The target was a T9SS type A sorting domain-containing protein from Nibrella, possibly a single domain of it.

Target sequence: MELTHFSGKAFGNSVQLFWETAWERNADRFVVERSRDLKEFIPVGDPVKSVGDTENRNRYTFVDKHPFPGANYYRLRQIDKDGTTDLSKVISVVVNADQEAMLAYQSAENGDIRVLLNAIDAKGMKLHNLSGQPVSAQAIHLADTEWVIRPASPLVPGVYLISIDSETGLKRLKFFAQ

Starting minibinder sequence: SSEWRRRKLASGNFRGALAVAEEYLAELASADLEERRLIERLARLAVFLGKDPEAREERLREMEEVIEEIERRRRER

Predicted structure:
Amino acid sequence: MELTHFSGKAFGNSVQLFWETAWERNADRFVVERSRDLKEFIPVGDPVKSVGDTENRNRYTFVDKHPFPGANYYRLRQIDKDGTTDLSKVISVVVNADQEAMLAYQSAENGDIRVLLNAIDAKGMKLHNLSGQPVSAQAIHLADTEWVIRPASPLVPGVYLISIDSETGLKRLKFFAQ
Amino acid sequence: SSEWRRRKLASGNFRGALAVAEEYLAELASADLEERRLIERLARLAVFLGKDPEAREERLREMEEVIEEIERRRRER
């Protein structure tokens, strides 16, 4: 057989795959395989039945409903009627996943600054004003993914910057104080 | 700008969800107490969207609902 196209795109929390053949001979089915790291590929979902013997172009679709967060690597394992197999090229699809994220806001309840982190291993935080000057504050690690910054004095309304010391380098984010 | 925010969220990608939340957070100072609580909830949903992939679609739907409530309240002011 001749595979002329193999692509995928993220669609919400899933990956939609498309492929096309120019012609097929002795074909039985395709198995979609997925890998996190390009080392181990595991079958995903049910095999897709091929047309079999054809001189005509054929198109196929498949949905991976539970991809990995982040990068997903896909290949097609084509299985012929006699059990022989052939592998497609590998494609990659990034699912909007467990990526670094950070947001900060001044709490409506008490004026403390809440810092929410995902996939960032923060070691410490510092507060600065818009001019880059340090602002006295206590940084408190509440939970795995949440910190509180408690200013020593009420903040003048305006934009502030938080510097976050992490294993992957210095991170910066802003928030508005009231 | 609410249509832009809805289109960003409808794309389903993580960066778009964060961008929408950041835009609402920039408006936090002008919001009443109930709107602030909704915006804070929106921020939590956005930043943790990827933490549990099985809950991601539900969290995106929750974000859409929170945004709709914020915009409904703004229209009624």

Every structure and every effect on binding described here was computed, not measured.

## Design 1: Leu25→Thr

Leu25→Thr was annotated as affinity-enhancing in the prediction. On binder helix 2, leucine had rested against target Leu103 and Tyr105, and the smaller threonine kept both contacts. Binder Ala43 now reached target Leu103 too, although binder Arg37 lost its salt bridge to target Glu109. Less bulk may have let the helices settle closer to the target's strand. This design became the parent, the base for further substitutions until something outranked it.

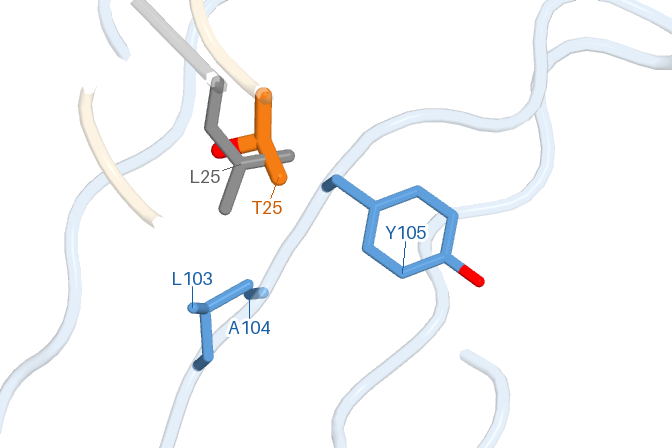
Leu25→Thr beside target Leu103, Ala104 and Tyr105, with the old side chain gray, the new one orange and target residues blue. In every panel, a dashed line is a polar contact in that particular model; a bond that most other predictions lack is treated as absent in the text.

## Design 2: Phe14→Leu + Leu18→Phe + Phe48→Asn + Pro53→Phe

Once these four substitutions were made, the modelled interaction was undermined. Binder Leu14 only grazed target Gln99, Phe18 kept target Ala101 but lost Leu103, and Asn48 gave up the loop's packing against target Asn118 and Thr145. New contacts, including binder Phe53 against target Pro69 and Gly70, apparently did not compensate. No single substitution could be blamed, and none was kept.

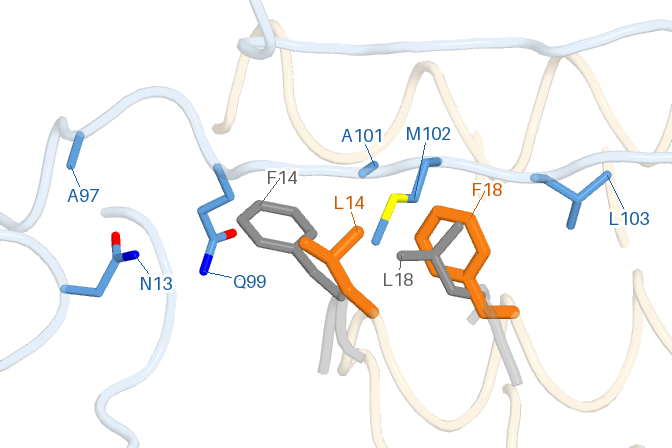
Leu18→Phe and Phe14→Leu near target Gln99, Ala101 and Leu103.

## Design 3: Gly50→Asn

Binding was computed for Gly50→Asn, which neither helped nor hurt. The binder's loop glycine had only brushed the target, whereas asparagine hydrogen-bonded to the backbone of target Asp98. Binder Val47 gained a backbone hydrogen bond to target Asn118, but binder Phe14 left target Gln99, perhaps cancelling the gains. The parent stayed.

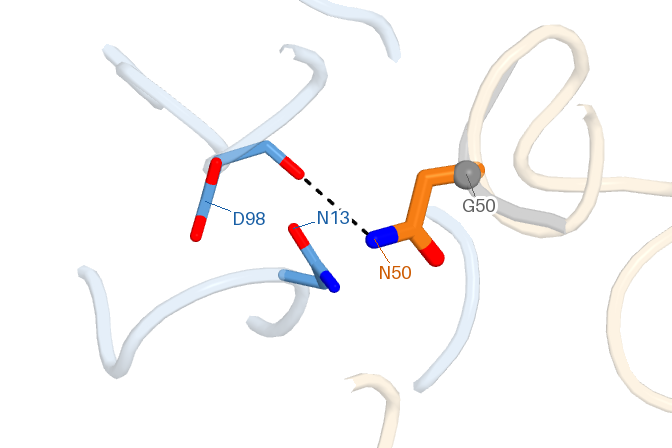
Gly50→Asn near target Asn13 and Asp98, with the parent laid onto the new pose.

## Design 4: Ser11→Phe + Leu18→Tyr

Introducing this pair was predicted to lower binding. Binder position 11, on helix 1, made no lasting target contact with either side chain. Binder Tyr18 kept target Leu103 but traded Ala101 for packing and a hydrogen bond at target Met102. A bulky polar ring may suit this nonpolar patch less than leucine does, although it was not tested alone. Both were dropped.

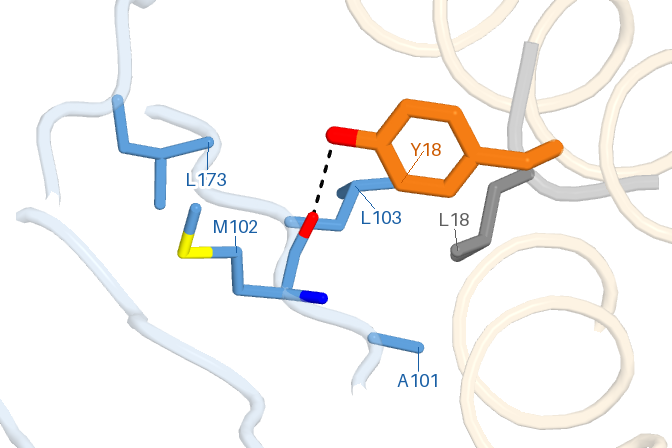
Leu18→Tyr among target Ala101, Met102, Leu103 and Leu173.

## Design 5: Leu18→Arg + Lys51→Tyr

For predicted binding, this pair was detrimental. Binder Leu18 had lain against target Ala101 and Leu103, but arginine hardly engaged the surface, plausibly because a charge is poorly accommodated there. Binder Tyr51 found target Phe11, the pose shifted, and binder Thr25 and Ala43 came away from target Leu103. Design 1 remained the parent.

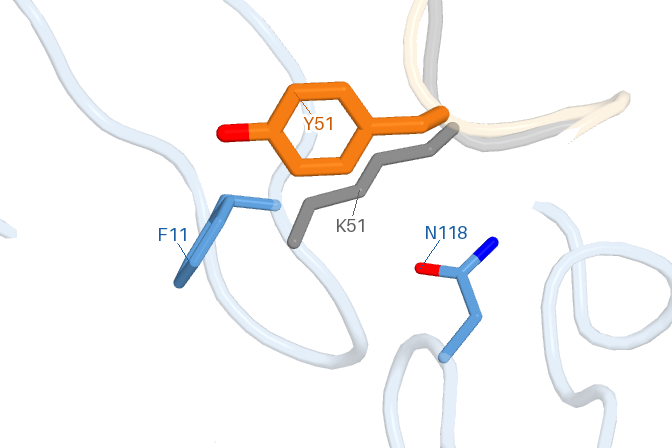
Lys51→Tyr near target Phe11 and Asn118, with the parent laid onto the new pose.

## Design 6: Phe14→Trp + Thr25→Val + Leu28→Phe + Val47→Met

The computed annotation for this set was strongly affinity-reducing. The larger side chains extended their reach, binder Trp14 and Met47 to target Asn118 and binder Phe28 to target Gln106. However, binder Val25 nearly lost target Leu103 and Tyr105, and binder Phe48 lost target Asn118. The added bulk may have displaced better-fitting neighbours, and the set was discarded.

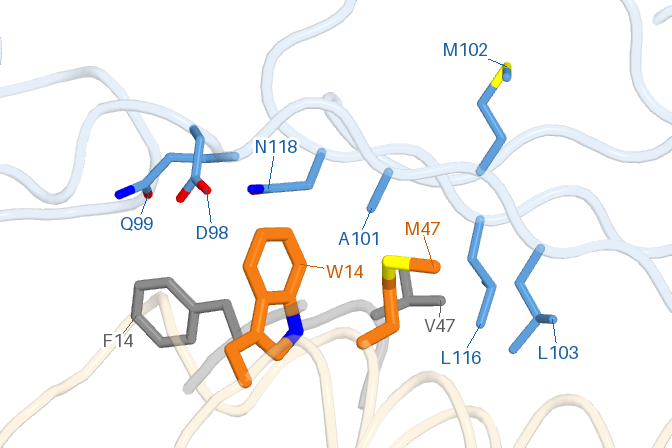
Val47→Met and Phe14→Trp around target Gln99, Ala101, Leu103, Leu116 and Asn118.

## Design 7: Ala29→Asp + Glu40→Tyr + Ala43→Leu + Val47→Leu

With these substitutions made, the predicted interaction was severely undermined. No reliable pose emerged, so only the old contacts offered clues. On binder helix 3, Glu40, Ala43 and Val47 had together covered target Ala101, Leu103, Tyr105, Leu116 and Leu117. Enlarging all three may have overfilled this interface, while binder Asp29 added a charge where alanine had met target Gln178. Nothing was carried forward.

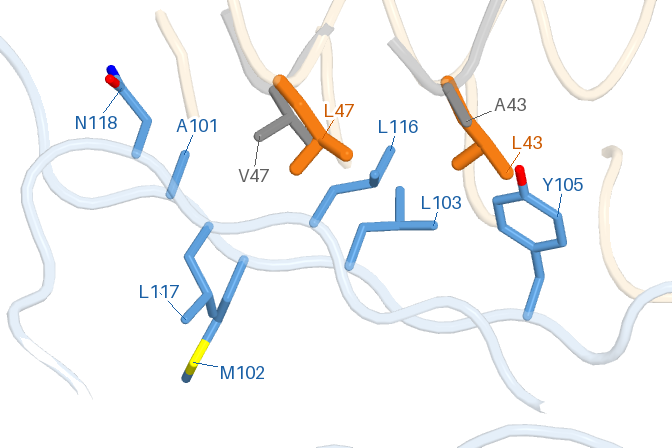
Val47→Leu and Ala43→Leu laid onto the parent's pose, near target Ala101, Leu103, Tyr105 and Leu116.

## Design 8: Ala21→Ser + Arg56→Glu

Binding was modelled for this pair, which hurt it greatly. Again the binder could not be placed with confidence. Its Ala21 had only skimmed target Leu103, and its Arg56, on helix 4, had no stable target partner, so the contacts did not explain the loss. A disturbance of the binder's own fold was one possibility. The parent was retained.

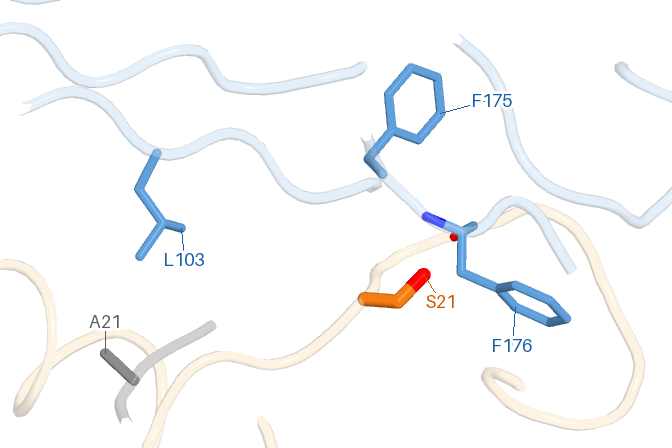
Ala21→Ser laid onto the parent's pose, near target Leu103, Phe175 and Phe176.

## Design 9: Glu22→Ala + Asp52→Ser

Introducing this pair raised predicted binding. Binder Ala22 and Ser52 made only glancing contacts, with target Leu103 and Asn96 respectively. The gains lay elsewhere: binder Val47 formed a backbone hydrogen bond to target Asn118, Phe48 reached target Leu117, and Lys51 met target Ala97. Binder Thr25 and Ala43 lost target Leu103. Removing two carboxylates may have let the loop after helix 3 seat better, but neither substitution could be credited alone. This became the parent.

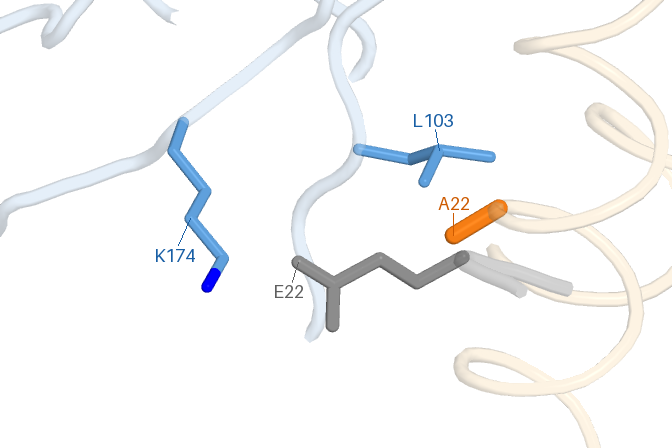
Glu22→Ala beside target Leu103 and Lys174.

## Design 10: Arg7→Ile + Ala26→Leu

For modelled binding, this pair was neutral. Binder position 7 stayed out of the interface. Binder Leu26, unlike alanine, leaned on target Phe176 and made a backbone hydrogen bond to target Gln178. In exchange, binder Ala29 lost that glutamine and binder Lys51 lost target Ala97. The pair was not adopted.

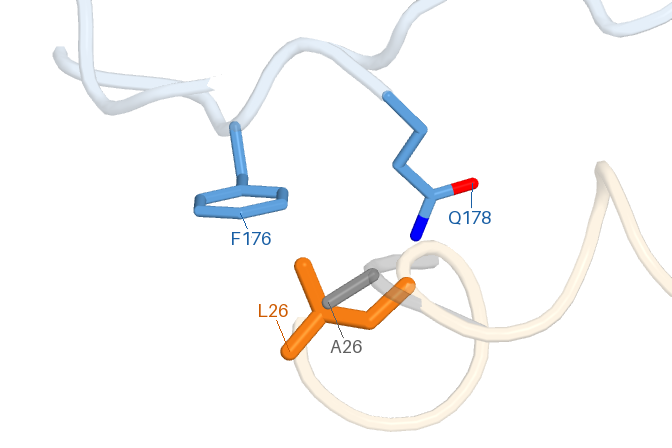
Ala26→Leu beside target Phe176 and Gln178.

## Design 11: Ala26→Leu

Alone, Ala26→Leu received a computed annotation of affinity-neutral. The same contacts appeared and disappeared as in design 10, suggesting that binder Ile7 had contributed little. Leucine is a natural partner for an aromatic ring such as target Phe176, but here the losses seemed to offset it. Design 9 remained the parent.

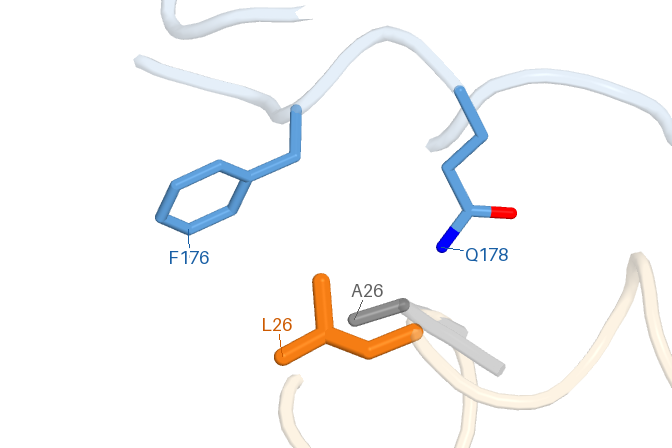
Ala26→Leu with target Phe176 and Gln178.

## Design 12: Ala22→Gln

Once Ala22→Gln was made, the predicted interaction stayed about as strong as the parent's. Glutamine hydrogen-bonded to the backbone of target Ala104, which alanine's methyl group cannot do, and binder Leu18 gained contact with target Leu103. The bond may only have repaid the cost of taking the amide out of water. The parent was unchanged.

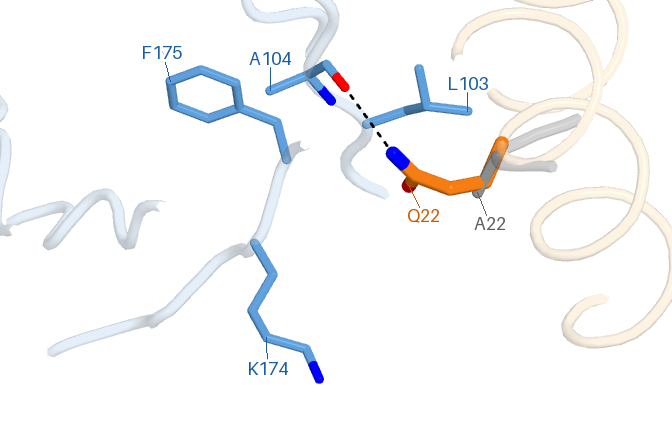
Ala22→Gln near target Leu103, Ala104, Lys174 and Phe175.

## Design 13: Ser2→Pro + Phe14→Gln + Ala22→Gln + Ala26→Leu

Binding was predicted for this combination, which helped it. Binder Gln14 lay against target Ala101, whereas phenylalanine had met target Gln99. Binder Gln22 bonded to the backbone of target Ala104 and joined binder Leu18 on target Leu103. Binder Leu26 engaged target Phe176 and Gln178 without the earlier losses, and binder Pro2 stayed clear of the target.

Since Ala22→Gln and Ala26→Leu had each been neutral alone, the gain presumably came from the other substitutions or from their combination. All four entered the new parent.

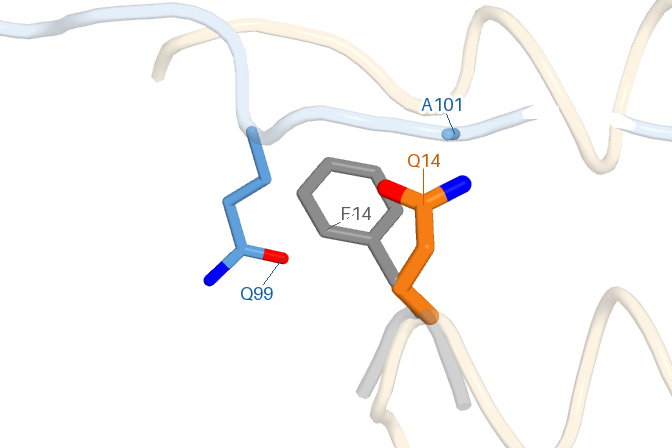
Phe14→Gln beside target Gln99 and Ala101.

## Design 14: Arg7→Ile + Ala19→Leu

Introducing this pair left predicted binding intact. Neither binder position held a target contact before or after, so the added hydrophobic surface apparently had nothing on the target to cover. Neither was kept.

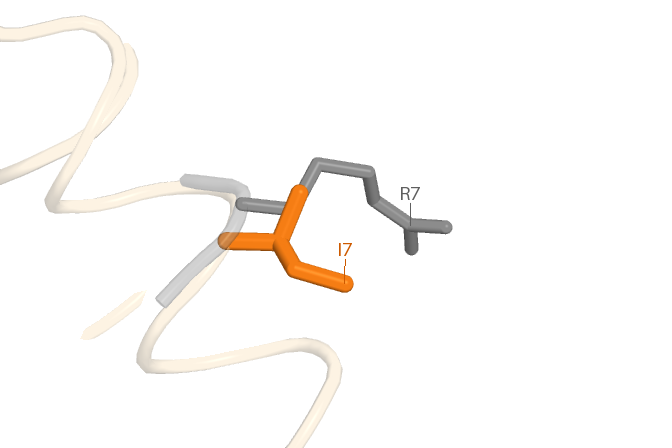
Arg7→Ile, with no target residue close enough to draw.

## Design 15: Thr25→Tyr

For predicted binding, Thr25→Tyr was highly detrimental. Tyrosine kept target Tyr105, reached Phe176, and hydrogen-bonded to the target backbone at Gln106 and Phe176. Other contacts formed too, but binder Leu18 lost target Leu103, Leu28 lost target Tyr105, and Leu26 lost its bond to target Gln178. The large ring may have levered helix 2 out of its seat, at a cost the new bonds could not repay. Threonine stayed.

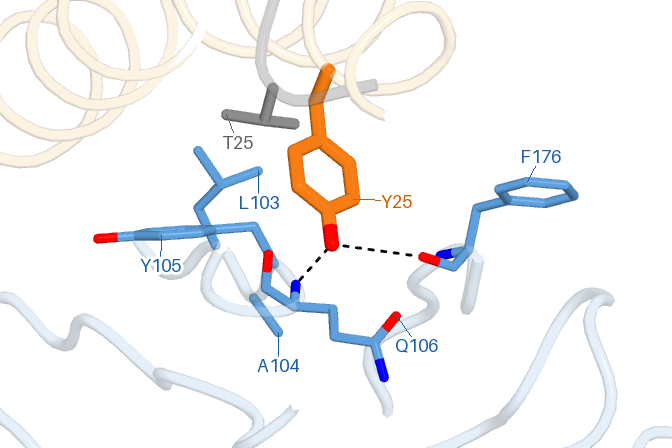
Thr25→Tyr among target Leu103, Tyr105, Gln106 and Phe176.

## Design 16: Leu28→Phe + Ala29→Leu + Arg36→Ala + Glu40→Lys

The prediction marked this set as strongly affinity-reducing. Binder position 28 moved from target Tyr105 to Ser107 and Ala108, and binder Leu29 pressed against target Ala108 and Gln178. Binder Ala36 lost arginine's contact with target Ala108, while Lys40 still met target Tyr105 with its charge reversed. Thinner coverage of that tyrosine or the altered charges could have been responsible. The set was rejected.

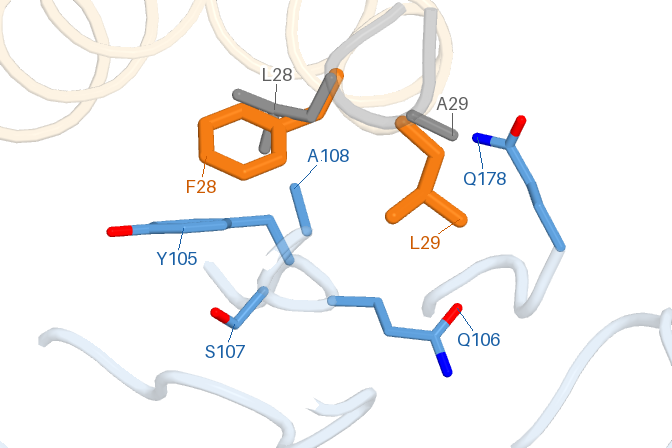
Leu28→Phe and Ala29→Leu near target Tyr105, Ser107, Ala108 and Gln178.

## The final design

Design 13 was the best overall, with far better predicted binding than the start and a confidently modelled interface. It carried Ser2→Pro + Phe14→Gln + Glu22→Gln + Leu25→Thr + Ala26→Leu + Asp52→Ser.

Final sequence: SPEWRRRKLASGNQRGALAVAQEYTLELASADLEERRLIERLARLAVFLGKSPEAREERLREMEEVIEEIERRRRER

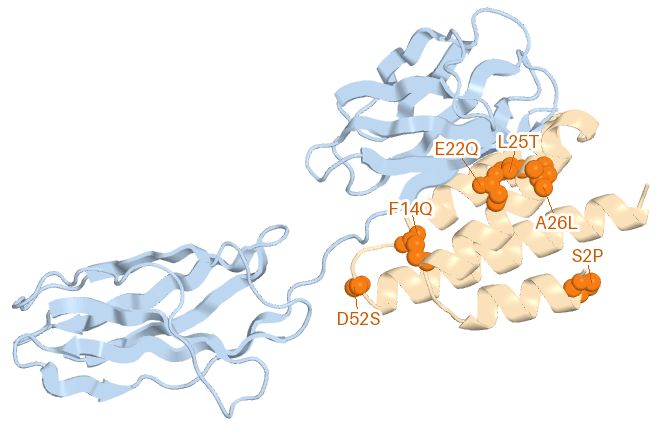
The final complex, with the target pale blue, the binder pale orange and side chains that differ from the start as orange spheres.

## What this target wants

The predictions favored modestly sized side chains over the target's largely nonpolar strands: binder Leu18 on target Leu103, Thr25 and Leu28 on target Tyr105, and Val47 on target Ala101, Leu116 and Leu117. The evidence was cleanest at binder position 25, where threonine outranked both leucine and tyrosine.

Around this centre, the favored binder placed aromatic Phe48 against target Leu117, Asn118 and Thr145, and hydrophobic Leu26 against target Phe176. Long polar side chains completed the interface: Gln14 at target Ala101, Gln22 at the backbone of target Ala104, Arg36 at target Ala108, Glu40 at target Tyr105, Lys51 along target Asn96 to Asp98, and Arg44 in a salt bridge with target Glu146.

The predictions disfavored aromatic or charged residues at binder position 18, phenylalanine at 28, and extra bulk at 43 and 47, although these were only tried alongside other substitutions. They gave no reward for added hydrophobic residues away from the interface, and new contacts often brought no benefit when existing packing was lost.